Reshaping a minibinder against a DUF5004 protein

The starting design is an 86-residue minibinder modelled against a DUF5004 domain-containing protein from Cytophagales. Every structure and binding effect described here is inferred by computation, and none has been measured.

Target sequence: MNKILMVLLFCLPILVNAQKINKSDIIGTWTAIDGKITSTGLPADVKQMMTLMIDGFKESTWTFNENGTFRIKFKENLSPLMKEMKFLDNKLWKFNDSISQIRIGTKEDNYYHLVLTAKQANSGMIVYFSDTPIYLTLKKR

Starting binder sequence: MSRREEPIPPANDAVVRRQLAKRGYEVSRIRKFRRDDGEIELDLETNRSDVSPMTASVTEGGLVEPRIKDKDGEVKRLFPFLLNRR

Here is the predicted structure of the unmutated complex.
């Protein structure tokens, strides 16, 4: 009886981990199709800036290469703020499976140019920004 | 543009230091200024000489937009963050 319970307890963590997004799920090319502000009660100027960021990321193509390189291509006619986000292109990326964290950047900046938490979605993934209250919905190409 | 130094609330100081530390910047000094046009700027002294001086603008709603000037004089923006929402 106790041996069966111990086996079941060991199996539970495996089942939880099997539902998590892993690195192989992230590799590939994605299009940002939508985004949303995750906080309520934001000051009007912050909400406006977050809306501009989401709009600027829409239609962008995100490429996570198996060799650890990252590319992002934005749509045309970006706002001045979003033109500056092009600094995110031509970076490195790494993934921490245990917390589902994508880090984009350089070794010098501790991969902290952009930090995201990835969640599985129907036919894609949702990436939550660690430092701003937005998420994007990415759909694999 | 002239600017006047103002005290920085301790809670905001702590948030700025924490957020920049995550990015690999240990901040030794934060000075807050208000410009004649009402905009708020932060001067940030860090442990990284290759990005000194670092500055940031702060919006009315508490969005911090850090910027660095590299050795060639080119301004680069870092990803923004919010001060405490409370």
């Amino acid at each position: 009886m106790n041996k069966i319970l111990m086996v079941l307890l060991f199996c539970l963590p495996i089942l939880v981990n099997a539902q998590k997004i892993n690195k192989s799920d992230i590799i590939g090319t994605w299009t940002a199709i939508d985004g949303k502000i995750t906080s309520t009660g934001l000051p009007a100027d912050v909400k406006q800036m977050m809306t501009l960021m989401i709009d600027g990321f829409k239609e962008s193509t995100w490429t996570f290469n198996e060799n650890g390189t990252f590319r992002i291509k934005f749509k045309e006619n970006l706002s001045p703020l979003m033109k500056e986000m092009k600094f995110l292109d031509n970076k490195l990326w790494k993934f921490n499976d245990s917390i589902s964290q994508i880090r984009i950047g350089t070794k010098e900046d501790n991969y902290y140019h952009l930090v995201l938490t990835a969640k599985q979605a129907n036919s894609g993934m949702i990436v939550y920004f660690s430092d701003t209250p937005i998420y994007l919905t990415l759909k694999k190409r | 543009m002239s600017r006047r130094e103002e005290p920085i609330p301790p809670a905001n100081d702590a948030v700025v230091r924490r957020q920049l530390a995550k990015r690999g910047y240990e901040v030794s000094r934060i000075r807050k200024f208000r410009r004649d046009d009402g905009e708020i700027e932060l001067d940030l002294e860090t442990n990284r000489s290759d990005v000194s001086p670092m500055t940031a603008s702060v919006t009315e709603g508490g969005l911090v937009e850090p910027r660095i000037k590299d050795k060639d004089g080119e301004v680069k923006r870092l990803f923004p963050f919010l001060l405490n929402r409370r």

The binder lays two strands and a loop across a largely hydrophobic surface. Its L63 rests on the target's M49 and M50, its F79 sits among M53, M85, L114, F129 and T132, and its L82 meets V46 and P133. Around them, binder K22 and R23 lean on target Y112, R23 forms a salt bridge with D131, R77 forms another with E84, and T59 and the G61 backbone hydrogen-bond to D45. Each design below alters the binder and is compared with the running best, initially this one.

The first design combines K22->R and R77->K and is predicted to be harmless, with no gain. R22 stays against target Y112 and adds hydrogen bonds to it and to N110, while K77 preserves the salt bridge with E84. Both substitutions conserve positive charge, which may explain the tie. The starting design stays.

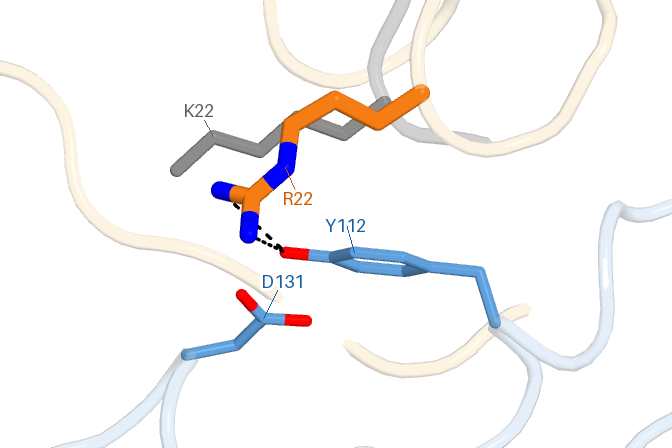
K22->R beside Y112 and D131, with the old side chain in gray, the new one in orange and target residues in blue. Dashes in these pictures mark polar contacts in a single prediction; some don't hold up in repeat predictions, and the text doesn't count them.

Q19->A with P80->A comes out behind in the prediction. Q19 only grazes target D131, as P80 does D131 and T132, yet the variant has no reliable placement. Proline restricts the backbone, so losing it might loosen the loop carrying F79, but the two substitutions cannot be separated.

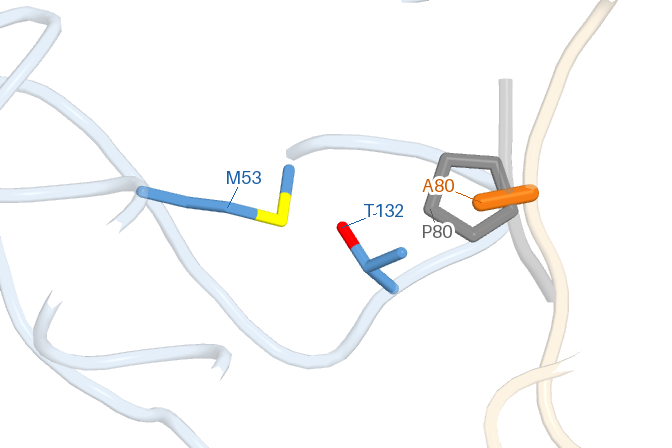
P80->A near target M53 and T132, with the variant laid onto the earlier pose.

R48->F is predicted to impair binding. This loop arginine only brushes target E108, and with phenylalanine the binder's position becomes uncertain. Target D109 is also close, so a positive charge plausibly suits this acidic neighborhood better than a ring does.

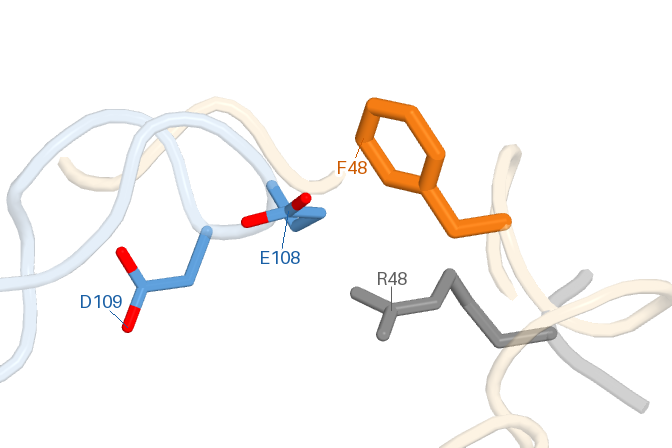
R48->F near target E108 and D109.

The helix substitution R23->Q is predicted to be harmful. Arginine lies against target Y112 and pairs with D131, whereas the glutamine variant has no dependable binding arrangement. Glutamine is shorter and neutral, so the forfeited salt bridge is a likely cause.

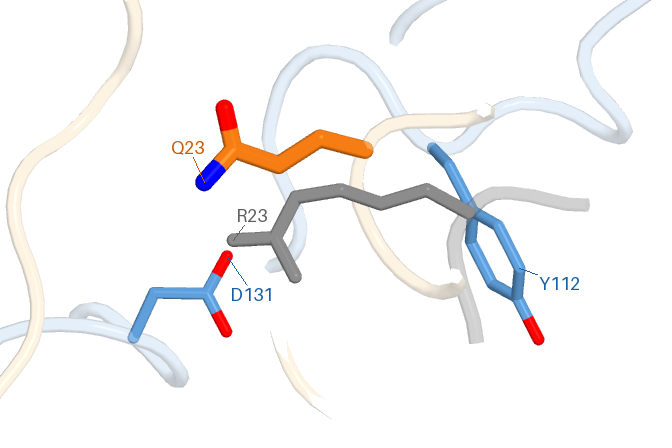
R23->Q beside target Y112 and D131.

Next door, K22->M falls behind in the prediction. Lysine leans on target Y112, and although methionine has similar reach, the model cannot seat this variant with confidence. Since arginine is tolerated here, the positive charge seems to matter, perhaps because target D131 is nearby.

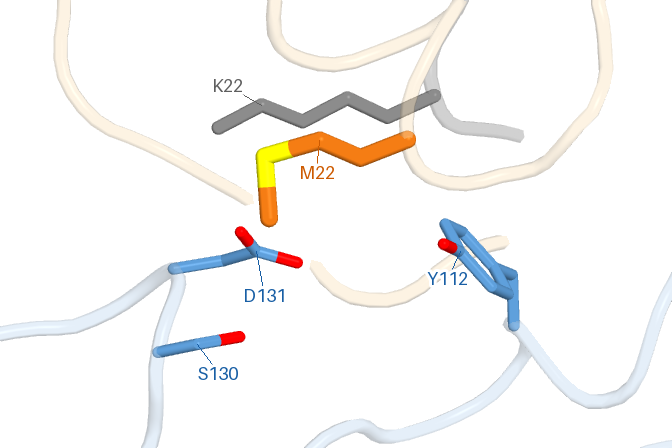
K22->M near target Y112, S130 and D131.

L63->E together with F79->E is predicted to impair binding. The original residues cover target M49 and M50 and the pocket around M85, L114 and F129, and no clear complex emerges without them. Burying carboxylates among hydrophobic side chains costs them their water, which probably explains the loss, though each substitution's share is unknown.

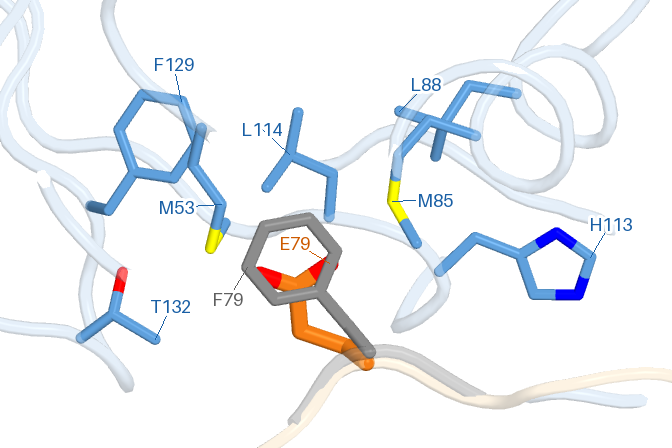
F79->E among target M53, M85, L114 and F129, with the variant laid onto the earlier pose.

Y25->F with L63->F is predicted to improve binding. Position 25 has no consistent target contact before or after. F63 keeps leucine's contacts with target M49 and M50 and extends to M53 and L81, as a broad ring can among flexible methionines. Elsewhere, binder R77 reaches target F87 and P80 reaches M85, while E65 comes near the like-charged E84. The contacts point to F63, without isolating it, and both substitutions enter the running best.

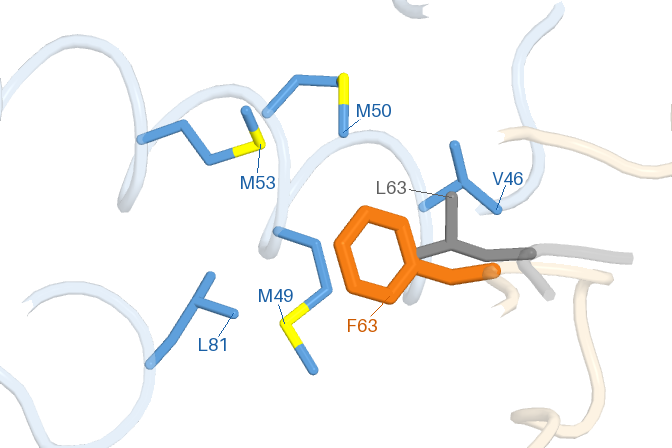
L63->F against target M49, M50, M53 and L81.

L78->E comes out ahead in the prediction and is carried forward. Leucine makes only glancing contact with target F87, and glutamate lands near D109, which should repel it. These contacts do not explain the gain, though a polar residue may suit a position with so little hydrophobic contact.

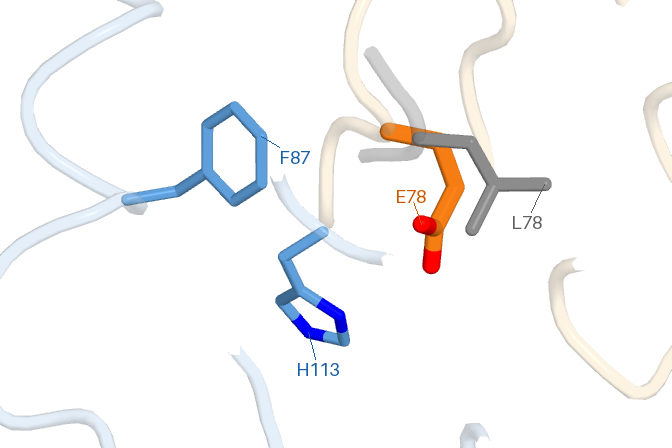
L78->E near target F87 and H113.

R67->D is predicted to be very harmful. Arginine only skims target E84, but with aspartate the binder has no well-defined placement. Binder E65 is already close to E84, so reversing this charge probably crowds acids together while removing a compensating positive charge.

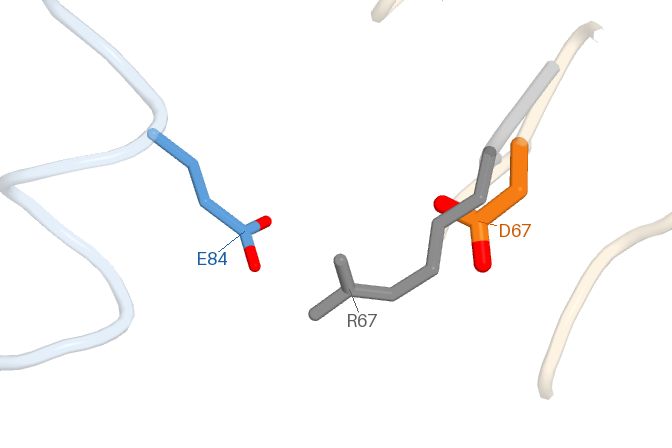
R67->D near target E84.

The pair E78->K and F79->I lands far behind in the prediction. E78 lies near target D109, and F79 by now touches M53, M85, F87, L88, L114 and F129. The variant cannot be placed reliably. Lysine might be expected to suit D109, and the shorter, branched isoleucine may fill the pocket poorly, but either substitution could be responsible.

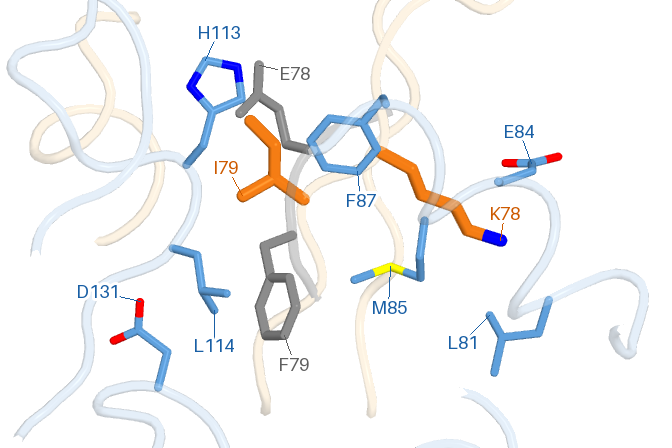
E78->K and F79->I near target E84, M85, F87, H113 and L114.

F63->I is predicted to impair binding severely. The ring spans target M49, M50, M53 and L81, and with isoleucine the modelled arrangement is no longer trustworthy. Hydrophobicity alone appears insufficient here. Isoleucine is smaller and branches next to the backbone, so it probably cannot cover the same surface.

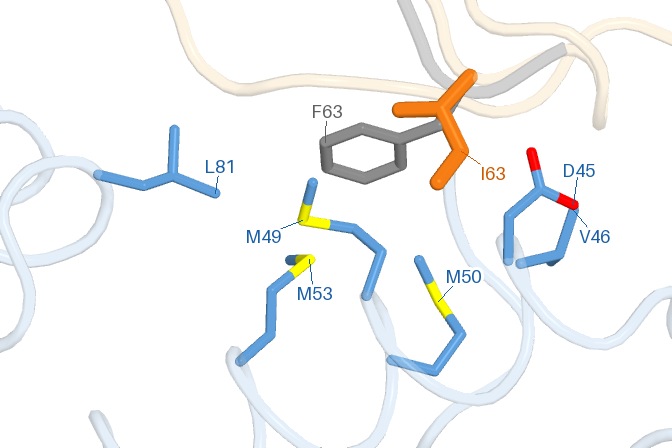
F63->I facing target M49, M50, M53 and L81.

R77->A with F79->M is predicted to be helpful. Alanine gives up arginine's salt bridge with target E84 and only brushes F87. Methionine loses target M53 but keeps M85, F87, L88, L114 and F129, and its flexible, unbranched chain may adapt well to that pocket. Binder E78 also moves away from the like-charged D109. Neither substitution can take sole credit, and both join the running best.

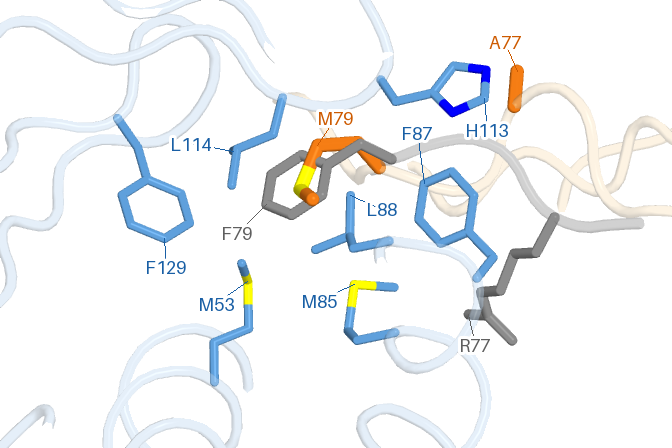
R77->A and F79->M near target M85, F87, L88, L114 and F129.

E78->F comes out behind in the prediction. In the running best, glutamate lies against target F87 and near E84, while phenylalanine meets H113 instead. Binder R67 gains a salt bridge with E84, but M79 loses F87 and L88, suggesting that the ring disturbs its neighbor's fit. Both hydrophobic residues seen at position 78 have now trailed glutamate.

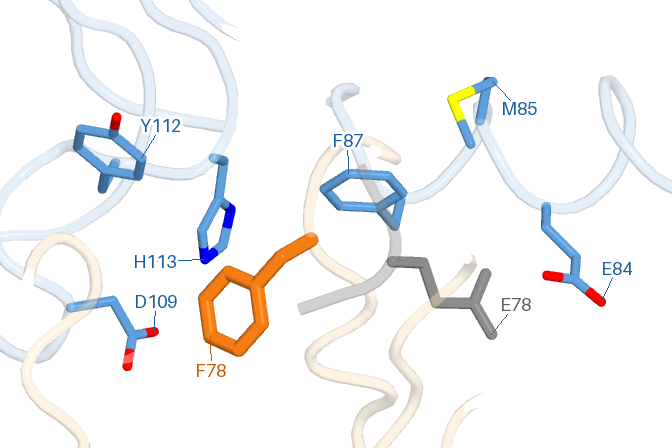
E78->F near target E84, F87 and H113.

K76->R is predicted to improve binding and becomes the running best. Lysine's salt bridges with target E108 and D109 and a backbone hydrogen bond to H113 give way to arginine lying against F87, where its flat guanidinium group could suit the ring. Binder F25 replaces K22 against target Y112, E78 hydrogen-bonds to that tyrosine, and R67 pairs with E84. The benefit may come from this wider resettling.

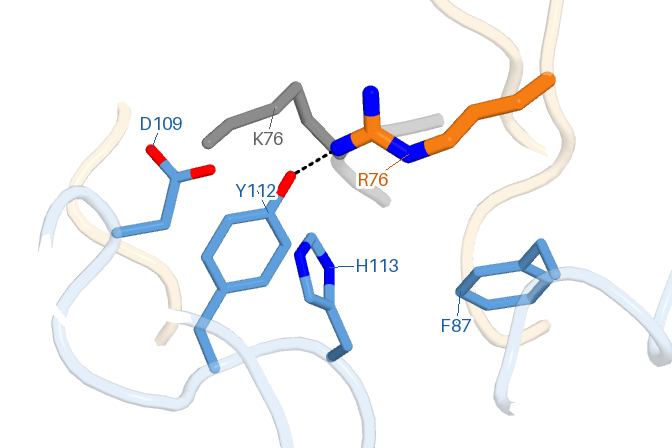
K76->R near target F87, D109, Y112 and H113, with the old binder laid onto the new pose.

Q19->K with R86->D is predicted to be harmless but no better, and is not kept. K19 turns a slight contact with target D131 into a salt bridge, while binder K22 loses its own bridge there, so one lysine seems simply to replace another. Binder E65 also leaves target L81, and R76 leaves F87. Position 86 stays without a consistent contact.

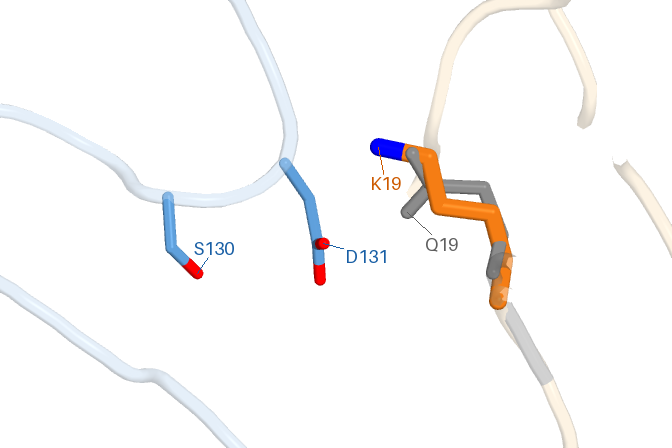
Q19->K beside target S130 and D131.

V75->S is predicted to be harmful. Neither residue makes lasting contact with the target, yet binder F25 and E78 lose their hold on target Y112 as K22 returns to it, and E65 moves away from E84. Valine favors strands more than serine does, so the cost may arise indirectly, through the binder's own structure.

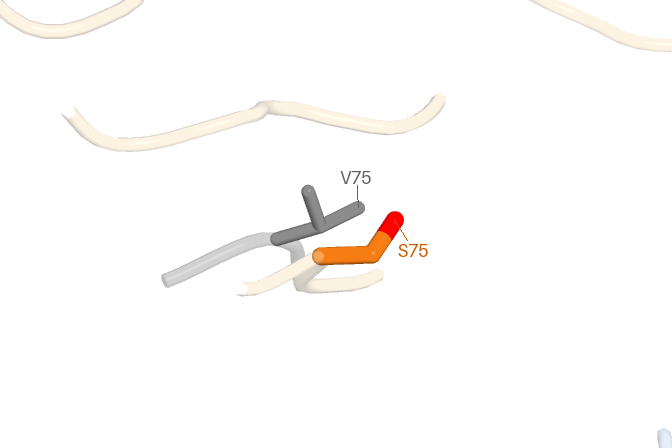
V75->S, with no target residue close enough to be drawn.

The best design overall carries Y25->F, L63->F, K76->R, R77->A, L78->E and F79->M. It comes out far ahead of the start in the prediction, with a confidently modelled interface.

Final binder sequence: MSRREEPIPPANDAVVRRQLAKRGFEVSRIRKFRRDDGEIELDLETNRSDVSPMTASVTEGGFVEPRIKDKDGEVRAEMPFLLNRR

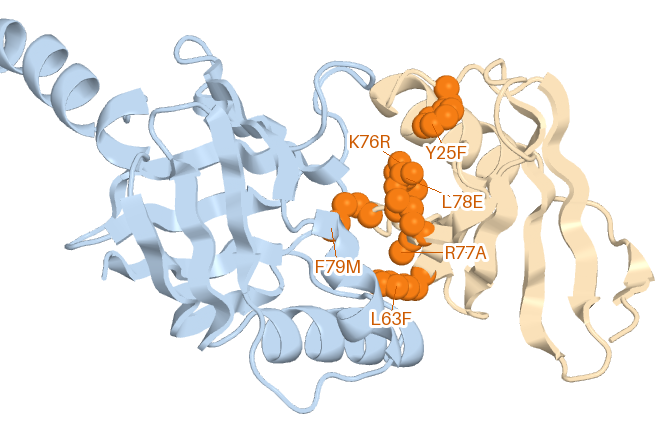
The final complex, with the target in pale blue, the binder in pale orange and side chains that differ from the start as orange spheres.

Against this target, the predictions favor a well-fitted hydrophobic center. That means phenylalanine at binder position 63 over target M49, M50, M53 and L81, and methionine at 79 among M85, F87, L88, L114 and F129, a choice tested only alongside alanine at 77. Binder P80 and L82 extend the coverage. Designs with glutamate or isoleucine at 63 or 79 fare poorly, though only isoleucine at 63 is tested alone.

At the rim, the predictions favor positive charges facing the target's acids: binder K22 and R23 at D131, R48 at D109 and R67 at E84. They also favor R76 against target F87, E78 and F25 at Y112, and valine in the strand at 75, with binder residues 59 to 61 retaining hydrogen bonds to D45. They discourage neutralizing or reversing those four positive charges, placing a large hydrophobic residue at 78, and judging a design by its salt bridges alone, since the designs that give up the bridges at 76 and 77 come out ahead.